Mutations in a Minibinder to a Peptidase from Desulfocurvibacter africanus

Target, a peptidase from Desulfocurvibacter africanus (possibly one domain of it): MDYIPKYFIIHELMSREDLAKLSQRVNWEQIAWQIFDPRILQVADLIRKRYGKMVCNTWHWGGVCHYRGWRSSECTVGTEYSQHRFGRAIDLIPVEVVVEEIRKDIKAGEDFHWITCIEQNVSWLHVDCRNYKGLLLV
Starting binder, a minibinder of 88 residues: MSDREFAERLIRILREAERENPDIIAILAEAFFGERPRGTRRERREAFRRIVLARSREQLEGFLEFARELLRRRFGAETWERFERLAR

The site on the target was a patch built mostly from loops: Lys53, Val55 and Thr58; Gly62 to Cys65; and Ile93 to Glu96. Trp61, in a helix, stood among them. The binder met it mainly with helices 2 and 4. From helix 2, binder Ile24 and Ile27 lay against target Val95, Ala31 met Val55 and Thr58, and Phe32 covered Trp61, Gly62 and Gly63. From helix 4, binder Phe66 filled the space between Val55, Thr58 and Trp61, with Glu65 and Glu69 also against Trp61. Leu70 and Arg73 lay near Lys53, and Arg74 paired with Glu96. Structures and outcomes alike were computed, not measured; they are plausible predictions that no experiment has tested. Each mutant is compared with the parent, the best design up to that point.

1. The first mutant was L28A/F33W/F66E. In the parent, helix 2 residue Leu28 had no steady contact with the target and Phe33 only grazed target Val64, whereas Phe66 on helix 4 packed against Val55, Thr58 and Trp61. Should L28A/F33W/F66E be adopted, the target was predicted to be held far more weakly. The parent was kept. The mutant gave no pose reliable enough to read new contacts from. A likely contributor was the negative charge placed where an aromatic ring had met largely nonpolar neighbors, though the three mutations were not separated.

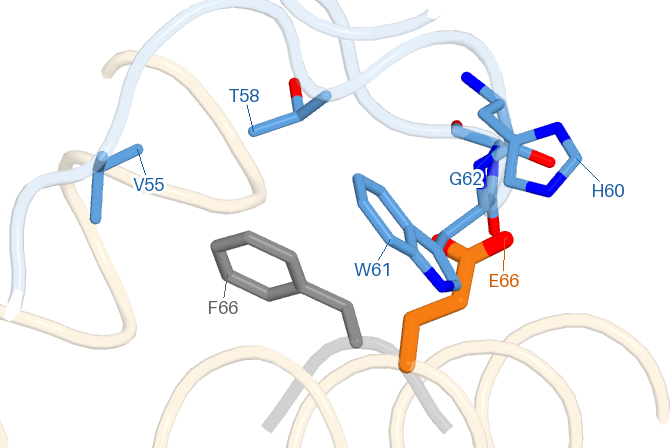
F66E in the binder, laid onto the parent's pose near target residues Val55, Thr58 and Trp61, with the old side chain gray, the new one orange and the target's residues blue. Each close-up shows one of several predicted models, with close polar atoms joined by dashes; only those that persist from model to model count as bonds in the text.

2. I24A/L70T/R73D changed one residue on helix 2 and two on helix 4. Ile24 had packed on target Val95; Leu70 on Lys53, Val55 and Val95; Arg73 on Lys53, despite their like charges. Affinity annotation (I24A/L70T/R73D): predicted large improvement over the running best. The mutant became the parent. Ala24 kept a slight contact with Val95, Thr70 kept only Lys53, and Asp73 formed a salt bridge with target Arg48. The hydrogen bond from the side chain of binder Asn21 to the backbone of Val95 was lost. Replacing a positive charge with a negative one beside basic target residues probably helped, but the shares of the three mutations remain unknown.

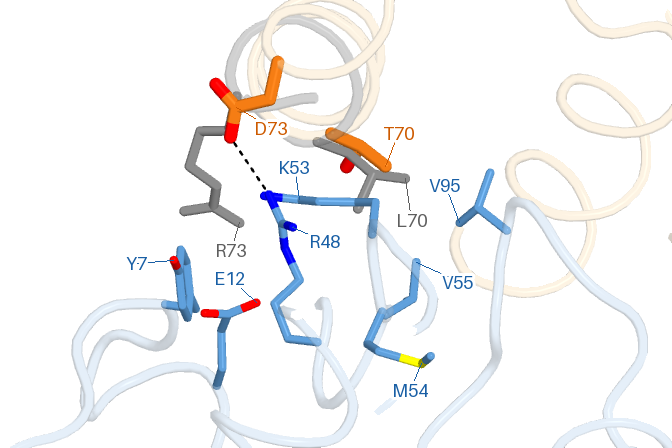
L70T and R73D on binder helix 4, shown with target residues including Arg48, Lys53, Val55 and Val95.

3. A24P/F33L/E65W followed. Ala24 and Phe33 had made only slight contacts, with target Val95 and Val64 respectively, while Glu65 on helix 4 had packed on Trp61. Relative to the running best, A24P/F33L/E65W was predicted to make the binder a poorer binder of the target. The parent was unchanged. All three positions kept their contacts, and binder Ala31 gained packing on Val55, but Arg74 no longer packed on target Glu96. That loss may have contributed; the contacts at the mutated positions offered no explanation.

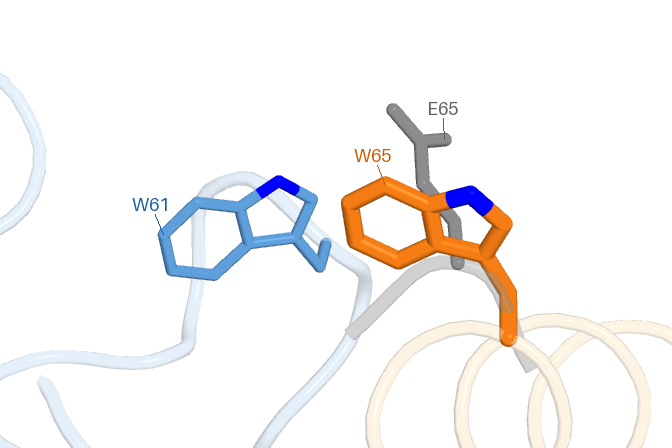
E65W on binder helix 4, beside target Trp61.

4. I27L/F32S/F66W altered three packing residues. Ile27 had rested on target Val95. Phe32 had covered Trp61, Gly62 and Gly63, with a backbone-to-backbone hydrogen bond to Val64, and Phe66 had packed on Val55, Thr58 and Trp61. Should I27L/F32S/F66W be adopted, the target was expected to be held far more weakly. The parent stayed in place. No trustworthy arrangement emerged for the new side chains. Serine is much smaller and more polar than phenylalanine, so F32S probably left part of the surface uncovered, but the other two mutations may also have cost binding.

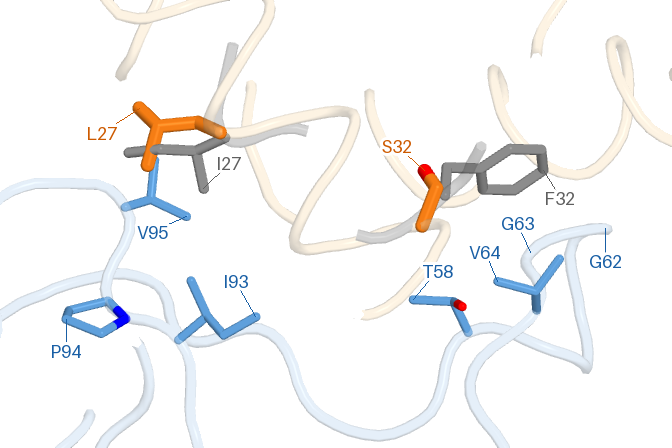
I27L and F32S on binder helix 2, near target residues Thr58, Gly62, Gly63, Val64 and Val95.

5. L28I/E69T/D73L came next. Leu28 had slight contact with target Val55 and Val95, Glu69 touched Lys53 and Trp61 lightly, and Asp73 held its salt bridge with Arg48. Affinity annotation (L28I/E69T/D73L): predicted to show no clear departure from the running best. The parent was retained. Ile28 packed on Val95, Thr69 kept a light touch on Trp61, and Leu73 only brushed Lys53, while Ala31 gained packing on Val55. The salt bridge was lost without a net predicted cost, perhaps because the new nonpolar contacts compensated.

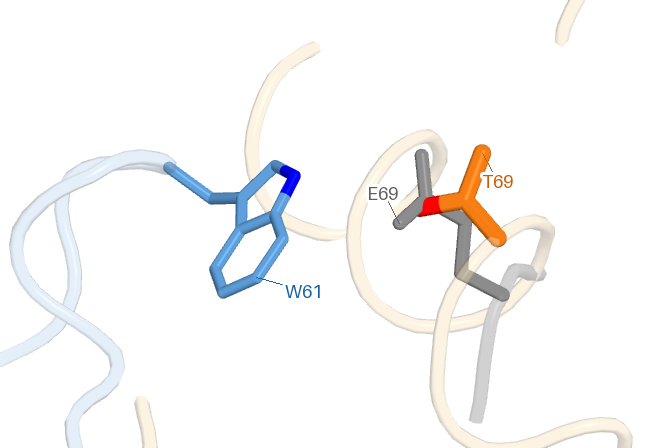
E69T on binder helix 4, beside target Trp61.

6. F33Y was a single mutation on helix 2, at a phenylalanine that had made only slight contact with target Val64. Relative to the running best, F33Y was predicted to make the binder a far poorer binder of the target. The parent was not replaced. Tyr33 touched Val64 and Cys65 lightly. Elsewhere, binder Glu30 gained a hydrogen bond to target Ser123, Ala31 packed on Val55, and Phe32 packed on Thr58. These gains do not explain the large decline.

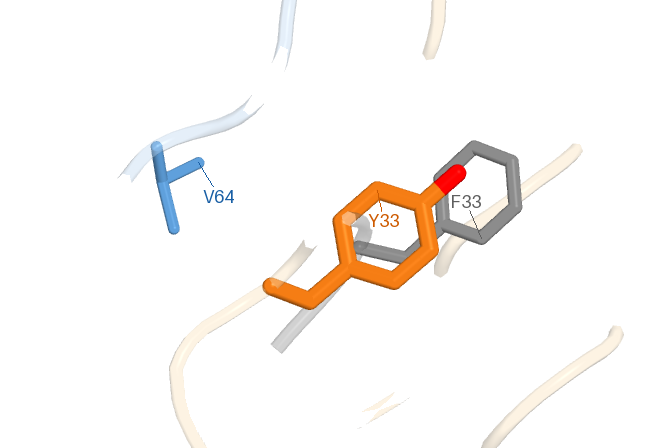
F33Y on binder helix 2, beside target Val64.

7. E69D/L71I made two conservative changes on helix 4. Glu69 had touched target Lys53 and Trp61 lightly, and Leu71 had grazed Val95. Should E69D/L71I be adopted, the target was predicted to be held more tightly. The mutant became the parent. Neither Asp69 nor Ile71 kept a steady contact, while Ala31 packed on target Val55. The original touches were evidently not essential in the model, but the contacts do not show which mutation helped, or why.

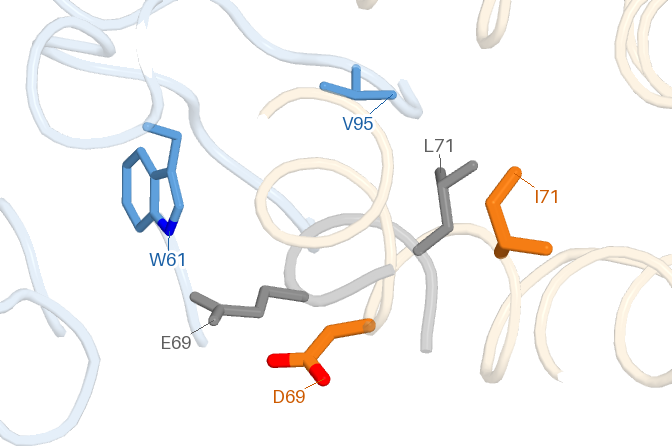
E69D and L71I on binder helix 4, near target residues Trp61 and Val95.

8. F32H tested the central phenylalanine of helix 2 alone. Phe32 had packed on target Trp61, Gly62 and Gly63 and shared a backbone-to-backbone hydrogen bond with Val64. Affinity annotation (F32H): predicted decline from the running best. The parent was kept. His32 preserved every one of those contacts, while binder Arg74 came near target Arg48, a like charge. Histidine's ring is more polar than phenylalanine's, which may have made it a less suitable cover for this surface.

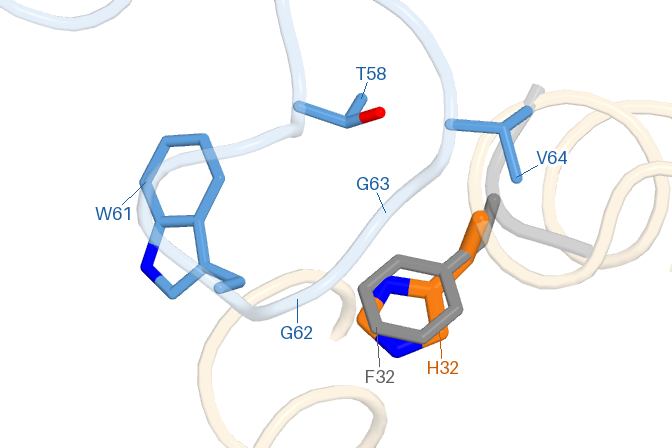
F32H on binder helix 2, with target residues Thr58, Trp61, Gly62, Gly63 and Val64.

9. G62L placed a larger side chain at the binder's own Gly62, on helix 4, which had made slight contact with target Trp61. Relative to the running best, G62L was predicted to make the binder a far poorer binder of the target. The parent stood. The mutant's placement was too uncertain for its contacts to be described. Leucine's added bulk, where glycine had sat close to a large tryptophan, was the likely problem.

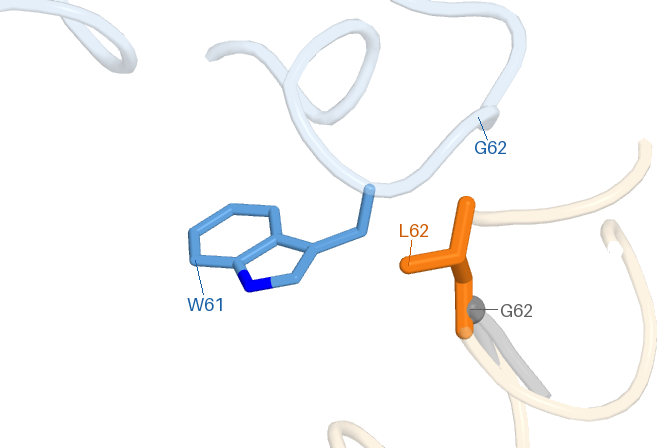
G62L on binder helix 4, laid onto the parent's pose near target residues Trp61 and Gly62.

10. L28W/A31W/F33V changed three helix 2 residues. Leu28 had packed on target Val95; Ala31 had packed on Val55 and, through its backbone, hydrogen-bonded to Thr58; Phe33 had lightly touched Val64. Should L28W/A31W/F33V be adopted, the target was modelled as being held far more weakly. The parent was unaltered. Again no dependable set of contacts resulted. Two tryptophans probably demanded more room than this close-packed face allowed, although the effect of each mutation was not isolated.

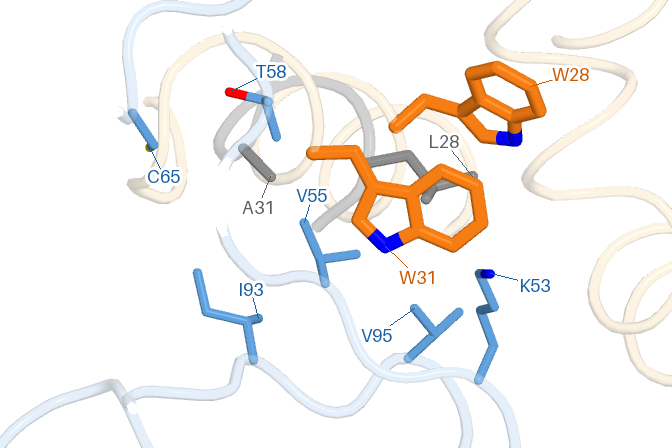
L28W and A31W on binder helix 2, near target residues Val55, Thr58, Cys65, Ile93 and Val95.

11. F32V/F66L trimmed both central phenylalanines. Phe32 had covered target Trp61, Gly62 and Gly63 and bonded by its backbone to that of Val64; Phe66 had packed on Val55, Thr58 and Trp61. Affinity annotation (F32V/F66L): predicted large decline from the running best. The parent was retained. Val32 kept only slight contacts, Leu66 kept Trp61 alone, and Ala31 lost its packing on Val55, though Thr70 gained packing on Lys53. The smaller, nonaromatic side chains probably covered too little of the target.

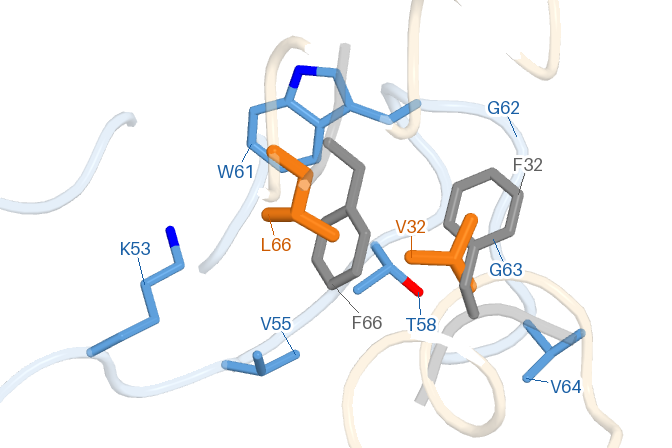
F32V and F66L in the binder, with target residues including Val55, Thr58, Trp61 and Val64.

12. A31F enlarged a small helix 2 residue that had packed on target Val55 and hydrogen-bonded through its backbone to Thr58. Relative to the running best, A31F was predicted to make the binder a poorer binder of the target. The parent was kept. The backbone hydrogen bond survived, but Phe31 packed on target Cys65, Arg68 and Ile93 instead of Val55. The wider contact brought no predicted benefit, probably because the ring was too large for a place that suited alanine.

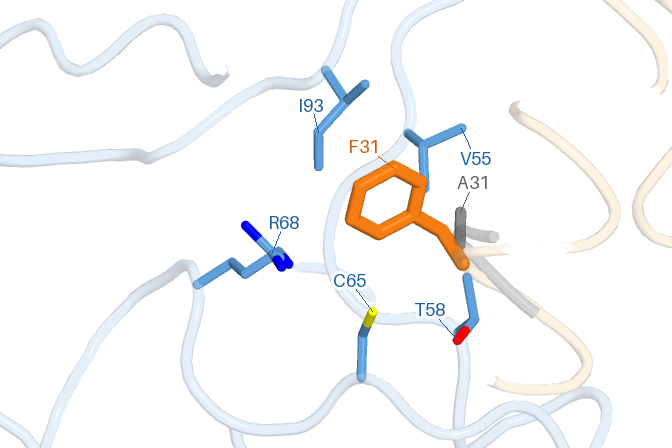
A31F on binder helix 2, near target residues Val55, Thr58, Cys65, Arg68 and Ile93.

13. R74V replaced the helix 4 arginine that had packed on target Glu96 and formed a salt bridge with it. Should R74V be adopted, the target was predicted to be held more tightly. The mutant became the parent. Val74 still packed on Glu96 without the salt bridge. Binder Thr70 and Asp73 now packed on Lys53, and Arg72 lay near that lysine with like charge. The salt bridge was apparently dispensable, and the added packing on Lys53 may have helped.

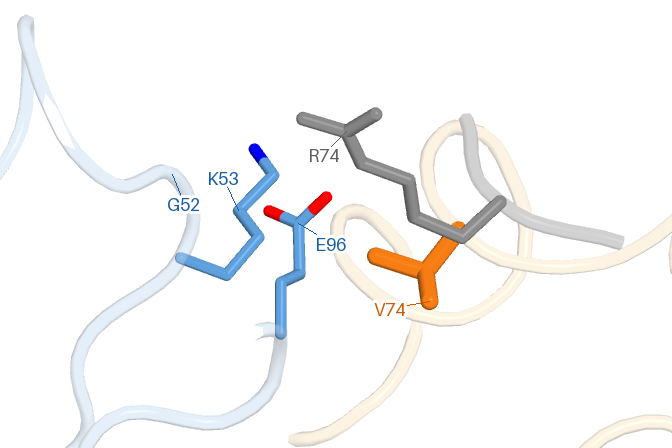
R74V on binder helix 4, near target residues Gly52, Lys53 and Glu96.

14. A24V/I27V/F33E again altered helix 2. Ala24 had slight contact with target Val95, Ile27 packed on it, and Phe33 grazed Val64. Affinity annotation (A24V/I27V/F33E): predicted large decline from the running best. The parent remained. Val24 had no steady contact, Val27 still packed on Val95, and Glu33 still touched Val64 lightly. Binder Glu30 bonded to target Ser123, Ala31 packed on Ile93 and Thr70 on Val95, but Ala31 lost its backbone hydrogen bond to Thr58, and Arg72 moved away from Lys53. The lost hydrogen bond may have contributed to the decline.

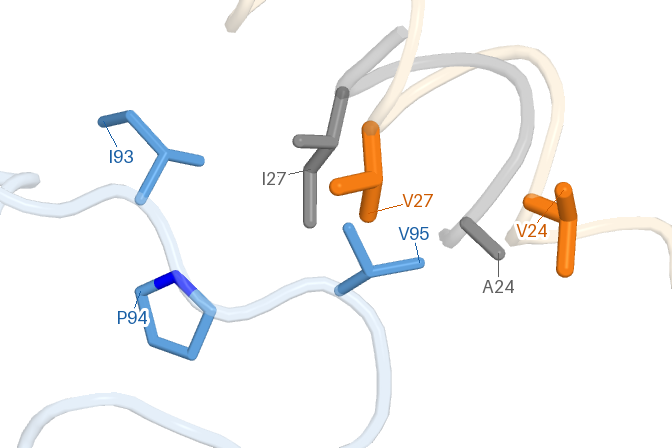
A24V and I27V on binder helix 2, near target residues Ile93, Pro94 and Val95.

15. S56P lay in a binder loop, where Ser56 had no steady contact with the target. Relative to the running best, S56P was predicted to make the binder a poorer binder of the target. The parent was unchanged. Pro56 also made no contact. The side chain of binder Gln59 gained a hydrogen bond to the backbone of target Gly62, and Arg72 no longer lay near Lys53. The interface does not explain the decline.

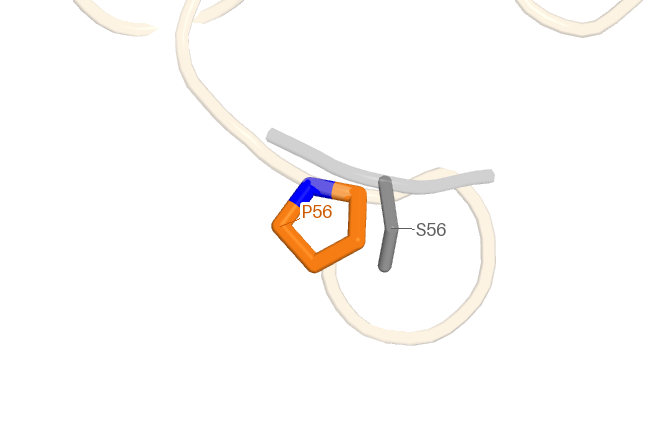
S56P in a binder loop, with no target residue close enough to be drawn.

16. E16Q/D23N/E65G combined two residues without steady target contact, Glu16 on helix 1 and Asp23 on helix 2, with Glu65 on helix 4, which had packed on target Trp61. Should E16Q/D23N/E65G be adopted, the target was predicted to be held about equally tightly. The parent was retained. Gln16 and Asn23 made no contact, and Gly65 only grazed Trp61. The Glu65 side chain therefore seemed to contribute little, unless the other mutations masked its loss.

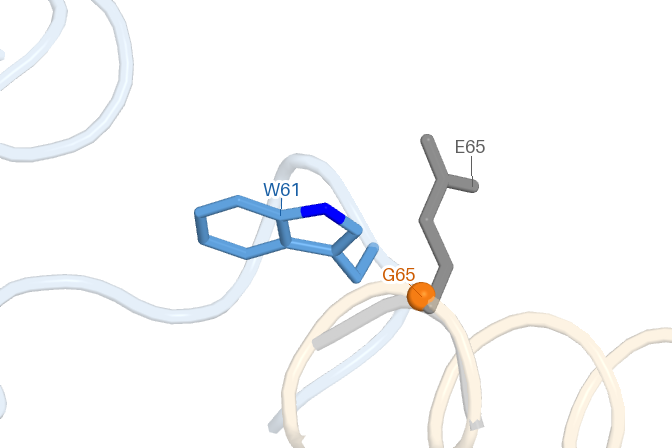
E65G on binder helix 4, beside target Trp61.

17. A29S/R72V joined Ala29 of helix 2, which had no steady contact, with Arg72 of helix 4, which lay near target Lys53 with like charge. Affinity annotation (A29S/R72V): predicted decline from the running best. The parent stayed. Neither new residue held a steady contact. Binder Asn21 regained its side-chain hydrogen bond to the backbone of Val95, Thr70 packed on Val95, and Asp73 formed a salt bridge with Arg48. Relieving the like charge and gaining these contacts did not bring improvement, and the contacts do not say why.

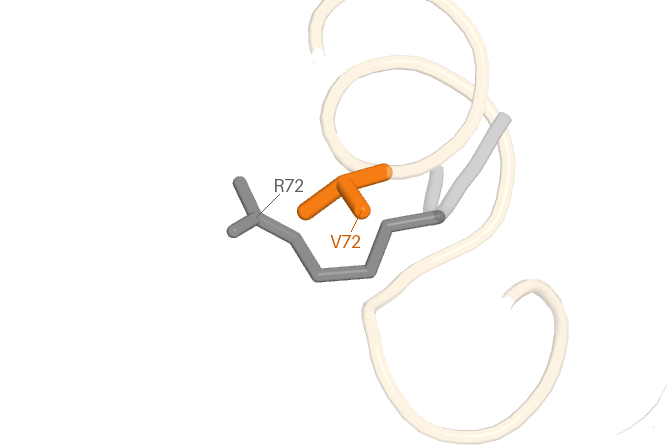
R72V on binder helix 4, with no target residue close enough to be drawn.

18. G62S/F66M changed two helix 4 residues: Gly62, lightly touching target Trp61, and Phe66, packed on Val55, Thr58 and Trp61. Relative to the running best, G62S/F66M was predicted to make the binder a far poorer binder of the target. The parent held its place. Ser62 packed on Trp61, and Met66 kept Thr58 and Trp61 but lost Val55. Ala31 gained a backbone-to-backbone hydrogen bond with Val64. Loss of the aromatic ring may have mattered, but the added side chain at position 62 could also have contributed.

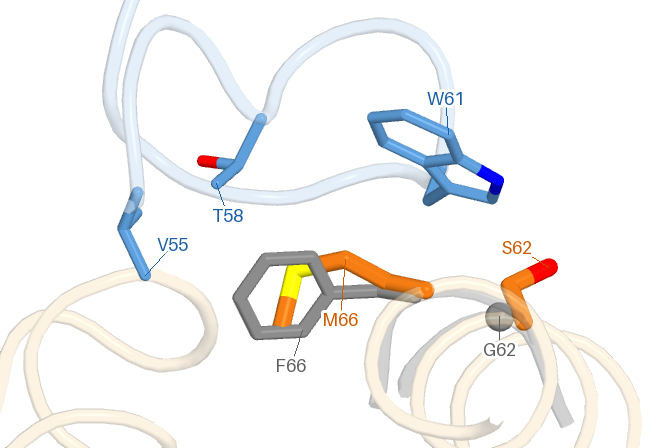
G62S and F66M on binder helix 4, near target residues Val55, Thr58 and Trp61.

19. N21K changed a loop residue that had no steady target contact in the parent. Should N21K be adopted, the target was predicted to be held about equally tightly. The parent was kept. Lys21 made no steady contact either; Val74 gained packing on target Lys53, and Arg72 no longer lay near it. A neutral result fits a position away from the interface.

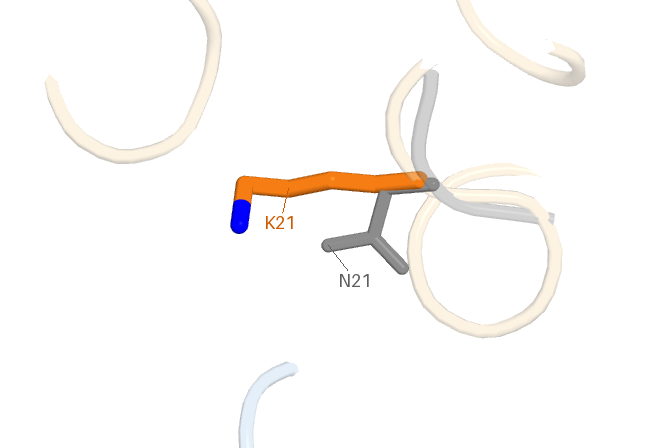
N21K in a binder loop, with no target residue close enough to be drawn.

The overall best was thus the parent carrying I24A/E69D/L70T/L71I/R73D/R74V, predicted to bind far better than the starting design: MSDREFAERLIRILREAERENPDAIAILAEAFFGERPRGTRRERREAFRRIVLARSREQLEGFLEFARDTIRDVFGAETWERFERLAR

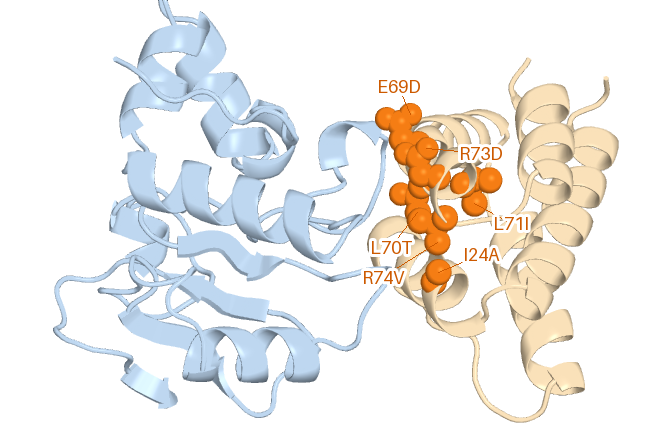
The whole final complex, with the target pale blue, the binder pale orange and the side chains that differ from the start shown as orange spheres.

The predictions favored a binder that covered target Trp61 and its neighbors with two aromatic side chains. At binder position 32, phenylalanine was preferred: histidine alone was worse despite keeping the contacts, and mutants containing serine or valine there fell much further. At position 66, every mutant replacing phenylalanine, whether with glutamate, tryptophan, leucine or methionine, was far worse, though always alongside other mutations.

Small residues were favored at two close approaches. Alanine suited position 31 better than phenylalanine, and glycine suited position 62 better than leucine. Tryptophan at 31 and serine at 62 also appeared in much poorer mutants, but not alone. Ile27 was best left against target Val95, with less certainty, since leucine and valine were tried only in combinations. Phe33 deserved protection despite its slight contact: tyrosine alone caused a large predicted loss, and no replacement there accompanied a gain.

Near target Lys53 and Arg48, the best design carried threonine at 70 and aspartate at 73, but the evidence for each was shared. Leucine at 73 appeared in a mutant of about equal standing, so the acid was not shown to be essential. Valine at 74, tested alone, was favored over arginine even though a salt bridge disappeared.

The broader caution was against judging a mutation by its contacts alone. Several mutants gained hydrogen bonds or packing and were still predicted to bind worse, and S56P declined from a position that touched nothing. The predictions favored preserving the aromatic center and its tight fit first, then adjusting the charged edge.